User: The target is a UPF0033 domain-containing protein from unclassified Euryarchaeota.

Target sequence: MSKVRRVDVLGFYCPVPVHEARRALNEMKEGEILEVISDDPETLHDIPALVARLNITLESVTENAGEFTFRLKNSEGKK

Starting antibody Fv, numbered sequentially along each chain: VH: QVQLQQSGAELVRAGSSVKMSCKASGYDFTSRAMNWVKQRPGQGLEWIGYIDPGDGSASYNEKFKGKTTLTVDRSSSTAYMQLRSLTSEDAAVYFCAREEYDDDDDYLNGLASWGQGTTLTVSS VL: DIQMTQTTSSLSASLGDRVTISCRASQDIVNALNWYQQKPDGTVKLLIYYADNLQSGVPSRFSGSGSGTDYSLTISNLEHEDIATYFCQQRLIVPWTFGGGTKLEIK

Here is the predicted structure of the unmutated complex.
């Protein structure tokens, strides 16, 4: 099974989802998958913007019933 | 400095497989993912995927998942790409390329190092 | 997938000219946009990363600009060595897609 860590920020609005995602990203291990689950539409911009310059792979953004799931992977080797 | 030396041109029959290599030097091979890019004649560039040499895990463009396998040999600092079930659509130049980033802030600098390319020709 | 469009496939210009090459994304890519140069011999080189950052060793006559869905590469004071094909690439979400390229020729 893949190592998937879920960060549930349903019911929260800016800036809480981005802050919680950033905290979780700081804790990511090599090869770990992080799923951020949000119902704040601003996260459709904010989560991609958060990781756009980082050594993180945004694999998918999916929507189900107003809930957005951002799949993030730490995909680079160690420095 | 960083050098990516790719294996030589290949002429391979349709239906068979080919495995090409990308030997890295000038950096810690396990510290950066290795990307692969396809370029068909008269067409643009297509990202195939990358492999993390630290743990051997790969991420693929969905288009290439059934076609390609990415592997590494850490002891020789070499990345490999295997293409299976070759067709004329696979005839292309294939590049390996490595992302770079600023150690101070971990920001990505794009695919800063490229191999010279490996030309694949597919015969019927 | 995010589509990257370079509507100009070929461009002719004179030495010393300023040229601008355009790239449009099918959705907002939040400046996660790189520019590459491919010389006629096939060698590929990074020019610009994250929309407007100049890669080390690249002449300052190259610059990038843009935001959202619209991006541009500008080459000032065009030189013979700038004969090449130029590709944009989005690096926001997998698959990381390239534009179709713009071939620059000197007339």
């Amino acid at each position: 099974m893949s190592k998937v860590r879920r960060v549930d920020v349903l019911g929260f609005y800016c800036p809480v989802p981005v802050h919680e995602a950033r905290r979780a990203l700081n804790e990511m291990k090599e090869g770990e998958i992080l799923e951020v689950i949000s119902d704040d539409p601003e996260t459709l911009h904010d989560i991609p913007a958060l990781v756009a310059r980082l050594n993180i792979t945004l694999e998918s953004v999916t929507e189900n019933a107003g809930e957005f799931t951002f799949r993030l992977k730490n995909s680079e080797g160690k420095k | 400095q960083v050098q990516l030396q790719q294996s030589g041109a290949e002429l391979v029959r349709a239906g068979s497989s080919v495995k090409m290599s990308c030997k890295a030097s000038g950096y810690d091979f396990t510290s950066r993912a290795m990307n692969w890019v396809k370029q068909r004649p008269g067409q643009g560039l297509e990202w195939i995927g990358y492999i993390d040499p630290g743990d051997g895990s790969a991420s693929y463009n969905e288009k290439f998942k059934g076609k390609t396998t990415l592997t590494v040999d850490r002891s020789s600092s070499t990345a490999y790409m295997q293409l299976r079930s070759l067709t004329s659509e696979d005839a292309a130049v294939y590049f390996c390329a490595r992302e770079e980033y600023d150690d101070d802030d971990d920001y990505l600098n794009g695919l800063a190092s490229w191999g010279q390319g490996t030309t694949l020709t597919v015969s019927s | 997938d995010i589509q990257m469009t370079q509507t100009t496939s070929s461009l002719s210009a004179s030495l010393g000219d300023r040229v601008t090459i355009s790239c449009r994304a099918s959705q907002d890519i939040v400046n996660a946009l790189n520019w590459y140069q491919q010389k006629p011999d096939g060698t590929v080189k990074l020019l610009i990363y994250y929309a407007d950052n100049l890669q080390s060793g690249v002449p300052s006559r190259f610059s990038g600009s843009g935001s959202g869905t619209d991006y541009s590469l500008t080459i000032s004071n065009l030189e013979h060595e700038d004969i090449a094909t130029y590709f944009c690439q989005q690096r926001l979400i997998v698959p990381w897609t390239f534009g179709g390229g713009t071939k620059l020729e000197i007339k």

Reply: Structures and binding effects here are predictions from modelled interfaces, not measurements.

User: What does heavy R32N+L108F do?

Reply: It is predicted to diminish binding. Heavy L108 lies against target R53, L54 and N55 and makes a backbone hydrogen bond with R53, whereas phenylalanine keeps only the N55 contact. Heavy R32N gives up a faint touch on target E76 and G77. Either mutation could be responsible.

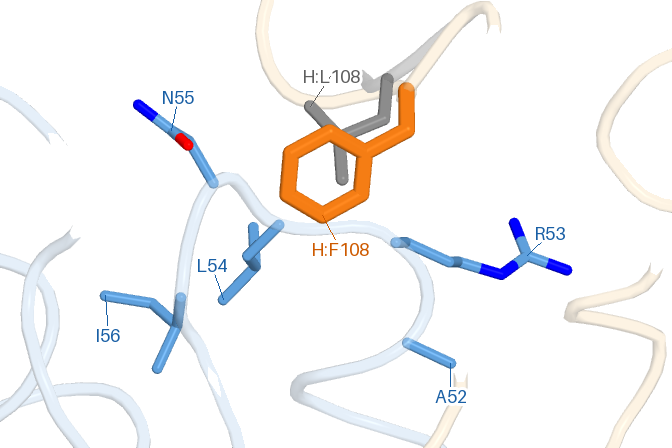
Heavy L108F beside target R53, L54 and N55, with the old side chain gray, the new one orange and the target blue. Here and below, any dashes link polar atoms that lie close in one sampled model; the description keeps to bonds found in a majority of the models.

User: And light V94P?

Reply: Computed binding goes down sharply, with no reliable placement on the target. Light V94 hydrogen-bonds to target L58, backbone to backbone. Proline has no amide hydrogen and restricts the loop, which probably disrupts that pairing.

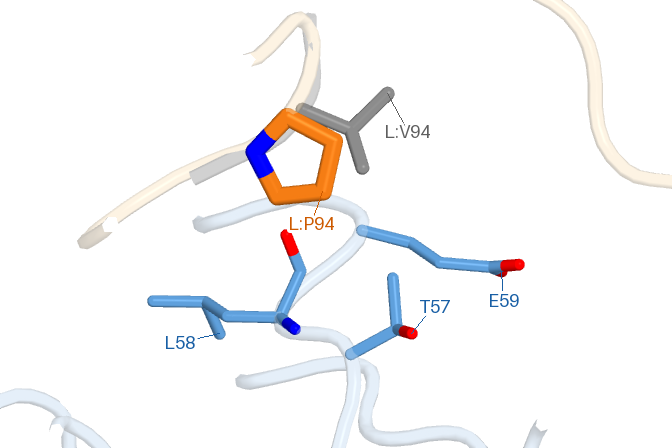
Light V94P overlaid on the parent's pose, near target T57, L58 and E59.

User: How about heavy D106G+Y107L?

Reply: Computed binding goes down. Heavy Y107 covers target R53 and L54, but leucine reaches only R53. Glycine also shrinks the already marginal contact at heavy 106. Lost coverage or a floppier CDR-H3 could contribute.

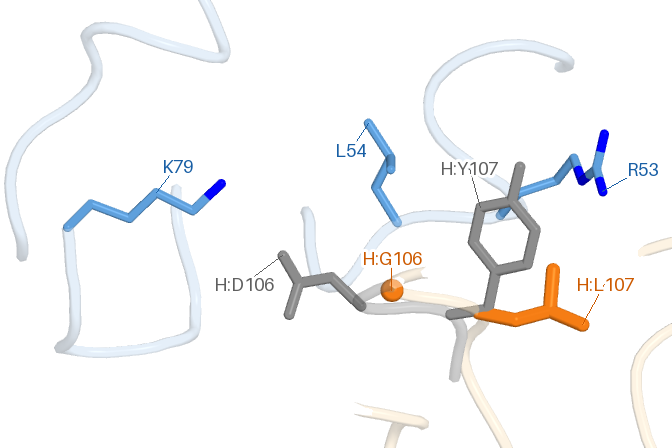
Heavy D106G+Y107L near target R53 and L54.

User: What happens with light V94I?

Reply: It is predicted to boost binding, and this candidate becomes the parent sequence. Isoleucine keeps valine's backbone bond with target L58 and its contact with E59. Elsewhere, heavy S57 and S59 gain hydrogen bonds to target K73 and E59, respectively, and heavy Y101 meets target E76. The larger branched side chain may subtly reseat the antibody, though its own contacts don't explain the gain.

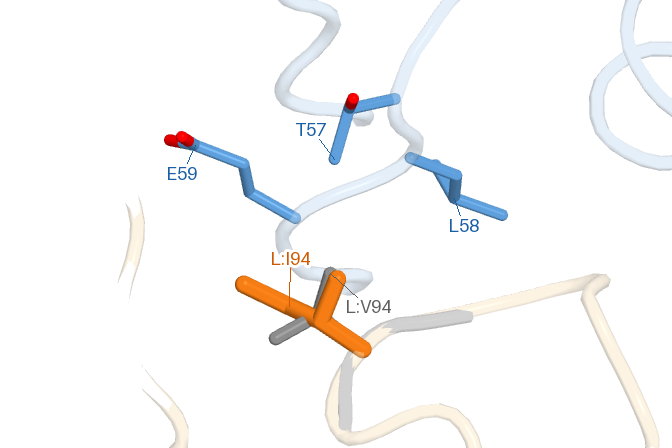
Light V94I beside target T57, L58 and E59.

User: What about light R91S?

Reply: Computed binding goes down steeply, and the docking becomes uncertain. Light R91 donates a hydrogen bond to the backbone of target I56, a distance serine is probably too short to span.

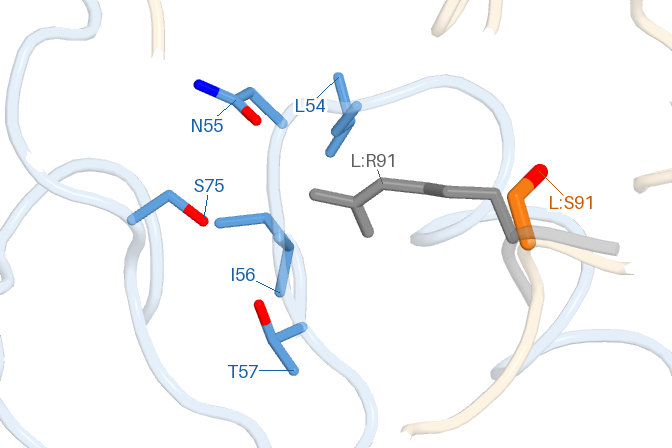
Light R91S near target N55, I56 and T57.

User: How does heavy D106T+L108Y fare?

Reply: Computed binding goes up, so both mutations enter the parent sequence. Heavy T106 keeps the backbone bond that aspartate now makes with target N55, while losing contact with K79. Heavy Y108 drops leucine's contacts with target L54 and N55, but still bonds to R53 and adds a hydrogen bond to the A52 backbone. Heavy D105 also gains a bond to target N55. These polar links may help, but neither mutation can be credited alone.

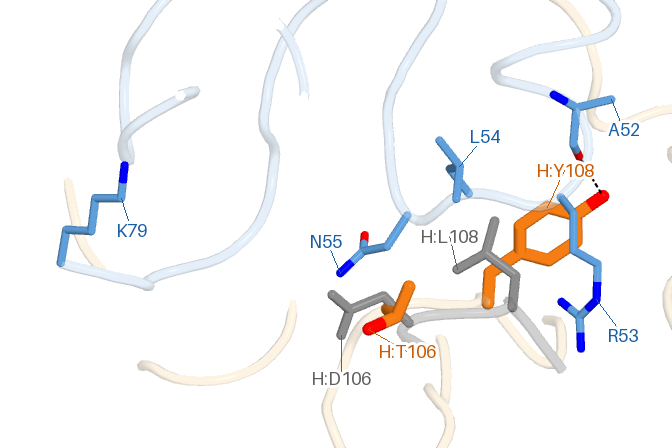
Heavy D106T+L108Y with target A52, R53, N55 and K79.

User: And heavy Y108F + light Y50V?

Reply: The pair is predicted to diminish binding greatly, leaving no dependable model of the complex. Phenylalanine lacks the hydroxyl of heavy Y108, and valine removes the light Y50 ring that rests against target A52 and R53. Both act on the same helix end, so their effects can't be separated.

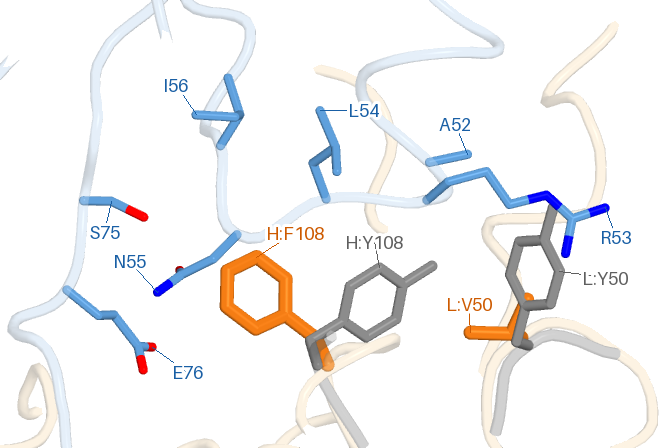
Heavy Y108F + light Y50V around target A52, R53 and L54.

User: What does heavy Y107K + light R91P do?

Reply: Computed binding goes far down, without a trustworthy pose. Lysine replaces the ring covering target R53 and L54, potentially setting positive charge beside that arginine. Proline removes the side chain that bonds to target I56. Either could be damaging.

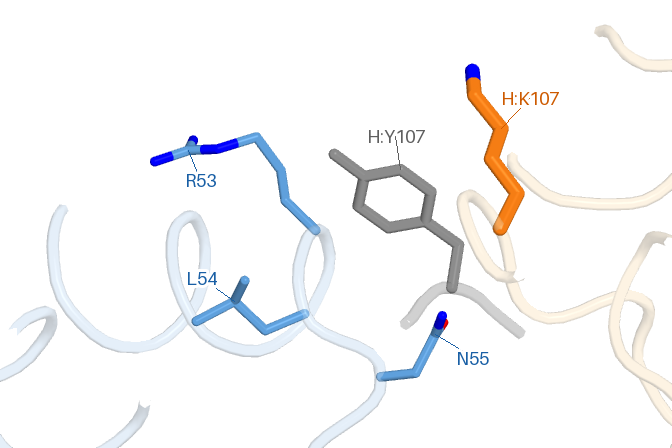
Heavy Y107K near target R53, L54 and N55.

User: What about heavy Y50W?

Reply: It is predicted to diminish binding severely, and no convincing pose emerges. Heavy Y50 hydrogen-bonds to target T57 and sits against T57 and S75. Tryptophan is also aromatic, but it lacks the hydroxyl and may be too bulky here.

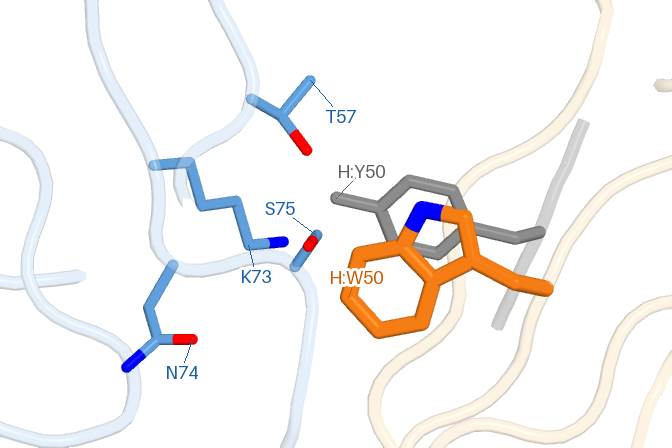
Heavy Y50W beside target T57 and S75.

User: How about light Y49S+L92V?

Reply: Computed binding goes down. Light Y49, a framework residue, touches target R53, while serine makes no consistent contact. Light L92 nestles against target P48 and A52, while valine only grazes P48 and L58. Both smaller side chains seem to leave the helix less covered.

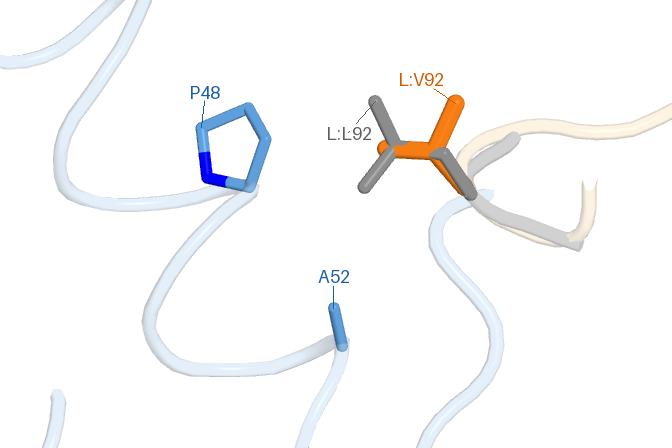
Light L92V near target P48 and A52.

User: What happens with heavy D55Y+D105R?

Reply: This candidate is predicted to boost binding and becomes the parent sequence. Heavy D55 puts negative charge near target E30, whereas tyrosine lies against E30 and G31 and bonds to E76 through its backbone. Heavy D52 also leaves target E30 and gains a salt bridge with K73 and a backbone contact through a hydrogen bond to E76, despite nearing that residue's charge. Heavy R105 trades aspartate's bonds to target N55 and K78 for contact with G77. Relieved repulsion is plausible, though the mutations arrive together.

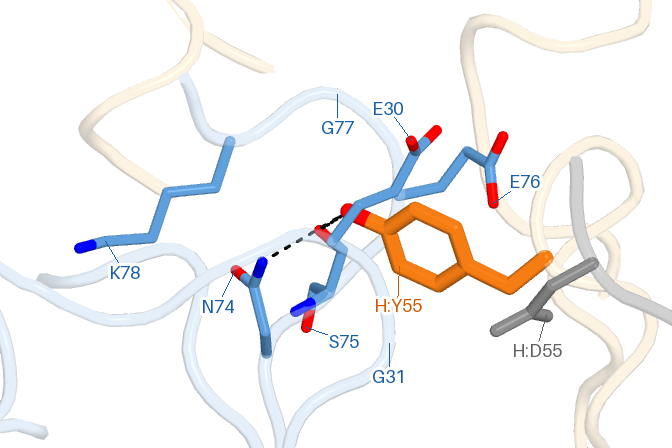
Heavy D55Y near target E30, G31 and E76.

User: And heavy Y101D+Y108L?

Reply: Computed binding goes down markedly. Heavy Y101 touches target N55 and bonds to the E76 backbone, while aspartate bonds to the K78 backbone instead. Heavy L108 contacts target L54 and N55 but loses tyrosine's bonds to R53. Heavy T106 and N109 lose their bonds to target N55 and R53 too, suggesting a wider disturbance of CDR-H3.

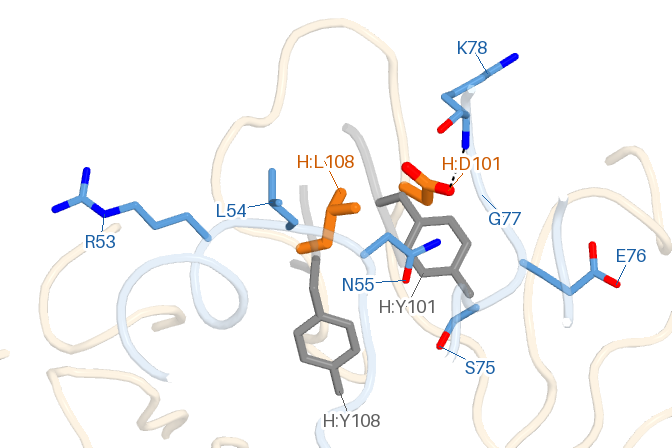
Heavy Y101D+Y108L with target R53, N55, E76 and K78.

User: What does heavy Y55D+Y108I do?

Reply: It is predicted to diminish binding. Heavy D55 and D52 again approach target E30, and heavy D52 loses its links to target K73 and E76. Heavy I108 keeps the backbone pairing with target R53 and touches N55, but drops another bond to R53. This fits the repulsion idea without isolating it.

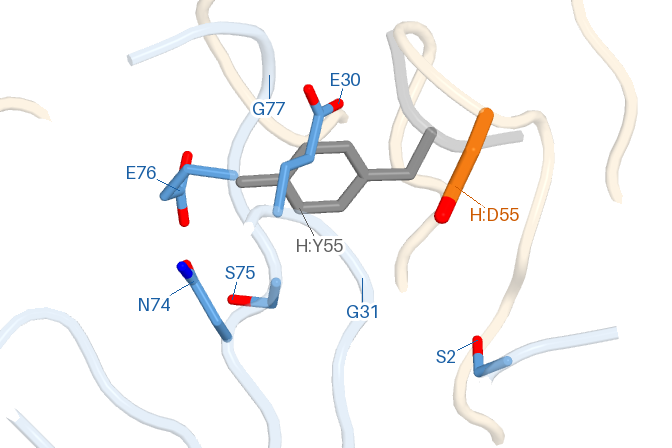
Heavy Y55D beside target E30, G31 and E76.

User: How does heavy Y108R + light Y50A fare?

Reply: Computed binding goes down. Heavy R108 keeps the backbone pairing with target R53 and adds hydrogen bonds to I56 and T57. However, light A50 retains target R53 while losing A52, and the bonds from heavy N109 to target R53 and from light R91 to target L54 disappear. The new bonds apparently don't compensate.

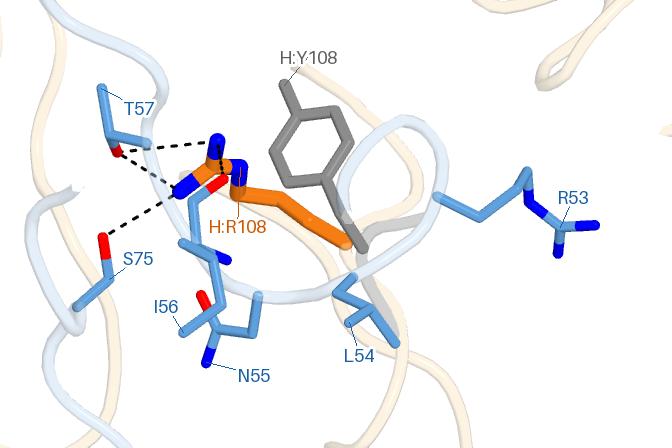
Heavy Y108R near target R53, I56 and T57.

User: What about heavy E99Y+T106I?

Reply: The pair is predicted to diminish binding substantially. Heavy 99 only skims the target with either side chain. Heavy I106 loses threonine's backbone bond with target N55 and just brushes R53 and L54, while heavy D52 loses target K73 and E76. Isoleucine can make the same backbone bonds, so the loop has probably shifted, through either mutation.

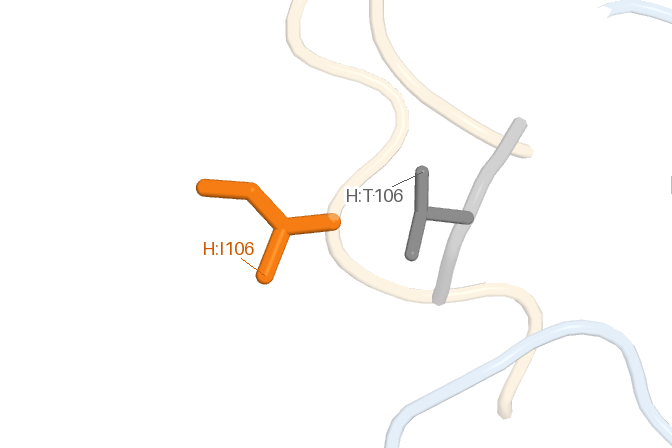
Heavy T106I, with the parent overlaid on the new pose and no target residue near enough to draw.

User: And light L92K?

Reply: Computed binding goes down heavily, and the antibody finds no reliable placement. Light L92 meets target P48 and A52, a nonpolar patch that probably offers lysine's charge no partner.

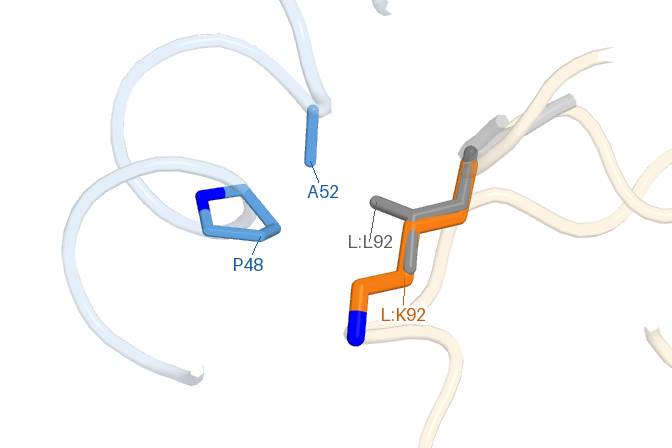
Light L92K overlaid on the parent's pose, beside target P48 and A52.

User: What happens with heavy P53R?

Reply: It is predicted to diminish binding greatly. Heavy P53 rests against target E76, while arginine instead bonds to target E30 through its backbone, forming no salt bridge. Neighboring heavy D52 loses its hold on target E76 and moves near the like charge of E30. Proline likely maintains the CDR-H2 shape that suits this surface.

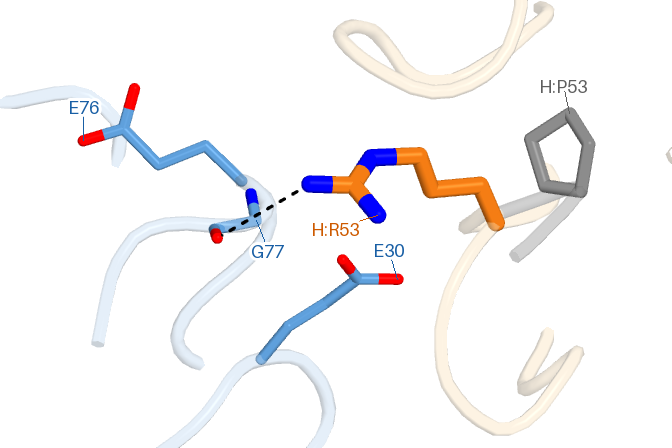
Heavy P53R near target E30, E76 and G77.

User: Which candidate is best overall?

Reply: The one carrying heavy D55Y+D105R+D106T+L108Y and light V94I. Its predicted binding is far above the starting antibody's, and its interface is modelled with confidence.

Final sequence: VH: QVQLQQSGAELVRAGSSVKMSCKASGYDFTSRAMNWVKQRPGQGLEWIGYIDPGYGSASYNEKFKGKTTLTVDRSSSTAYMQLRSLTSEDAAVYFCAREEYDDDRTYYNGLASWGQGTTLTVSS VL: DIQMTQTTSSLSASLGDRVTISCRASQDIVNALNWYQQKPDGTVKLLIYYADNLQSGVPSRFSGSGSGTDYSLTISNLEHEDIATYFCQQRLIIPWTFGGGTKLEIK

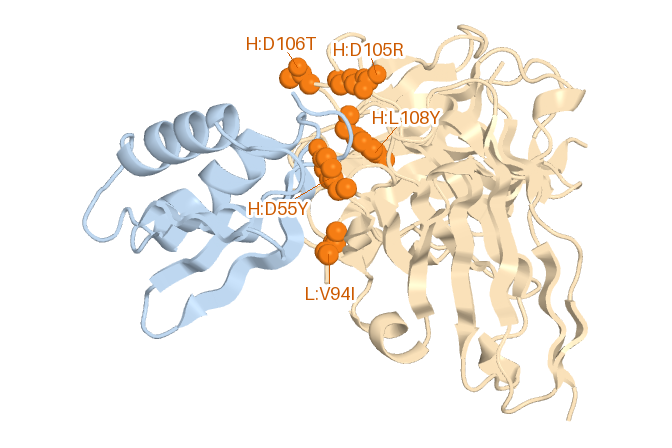
The final complex, with the target pale blue, the antibody pale orange and the mutated side chains as orange spheres.

User: What does this target want from a binder?

Reply: At the target's helix and adjoining loop, P48 through L54, the predictions favor broad side-chain coverage: nonpolar leucine at light 92 and tyrosines at light 49, light 50, heavy 107 and heavy 108. Those tyrosines are only ever changed alongside other mutations, so their individual value is less certain.

Along target N55 through E59, they favor hydrogen bonding: a long arginine at light 91, tyrosine at heavy 50, and backbone pairing from heavy T106 and light 94, where isoleucine does best.

Around target E30, K73 and E76, they favor an uncharged aromatic at heavy 55, proline at heavy 53, and heavy D52 positioned for its salt bridge.

The predictions argue against proline at light 94, a short side chain at light 91, lysine at light 92, tryptophan at heavy 50 and arginine at heavy 53. More tentatively, they disfavor acidic side chains near target E30.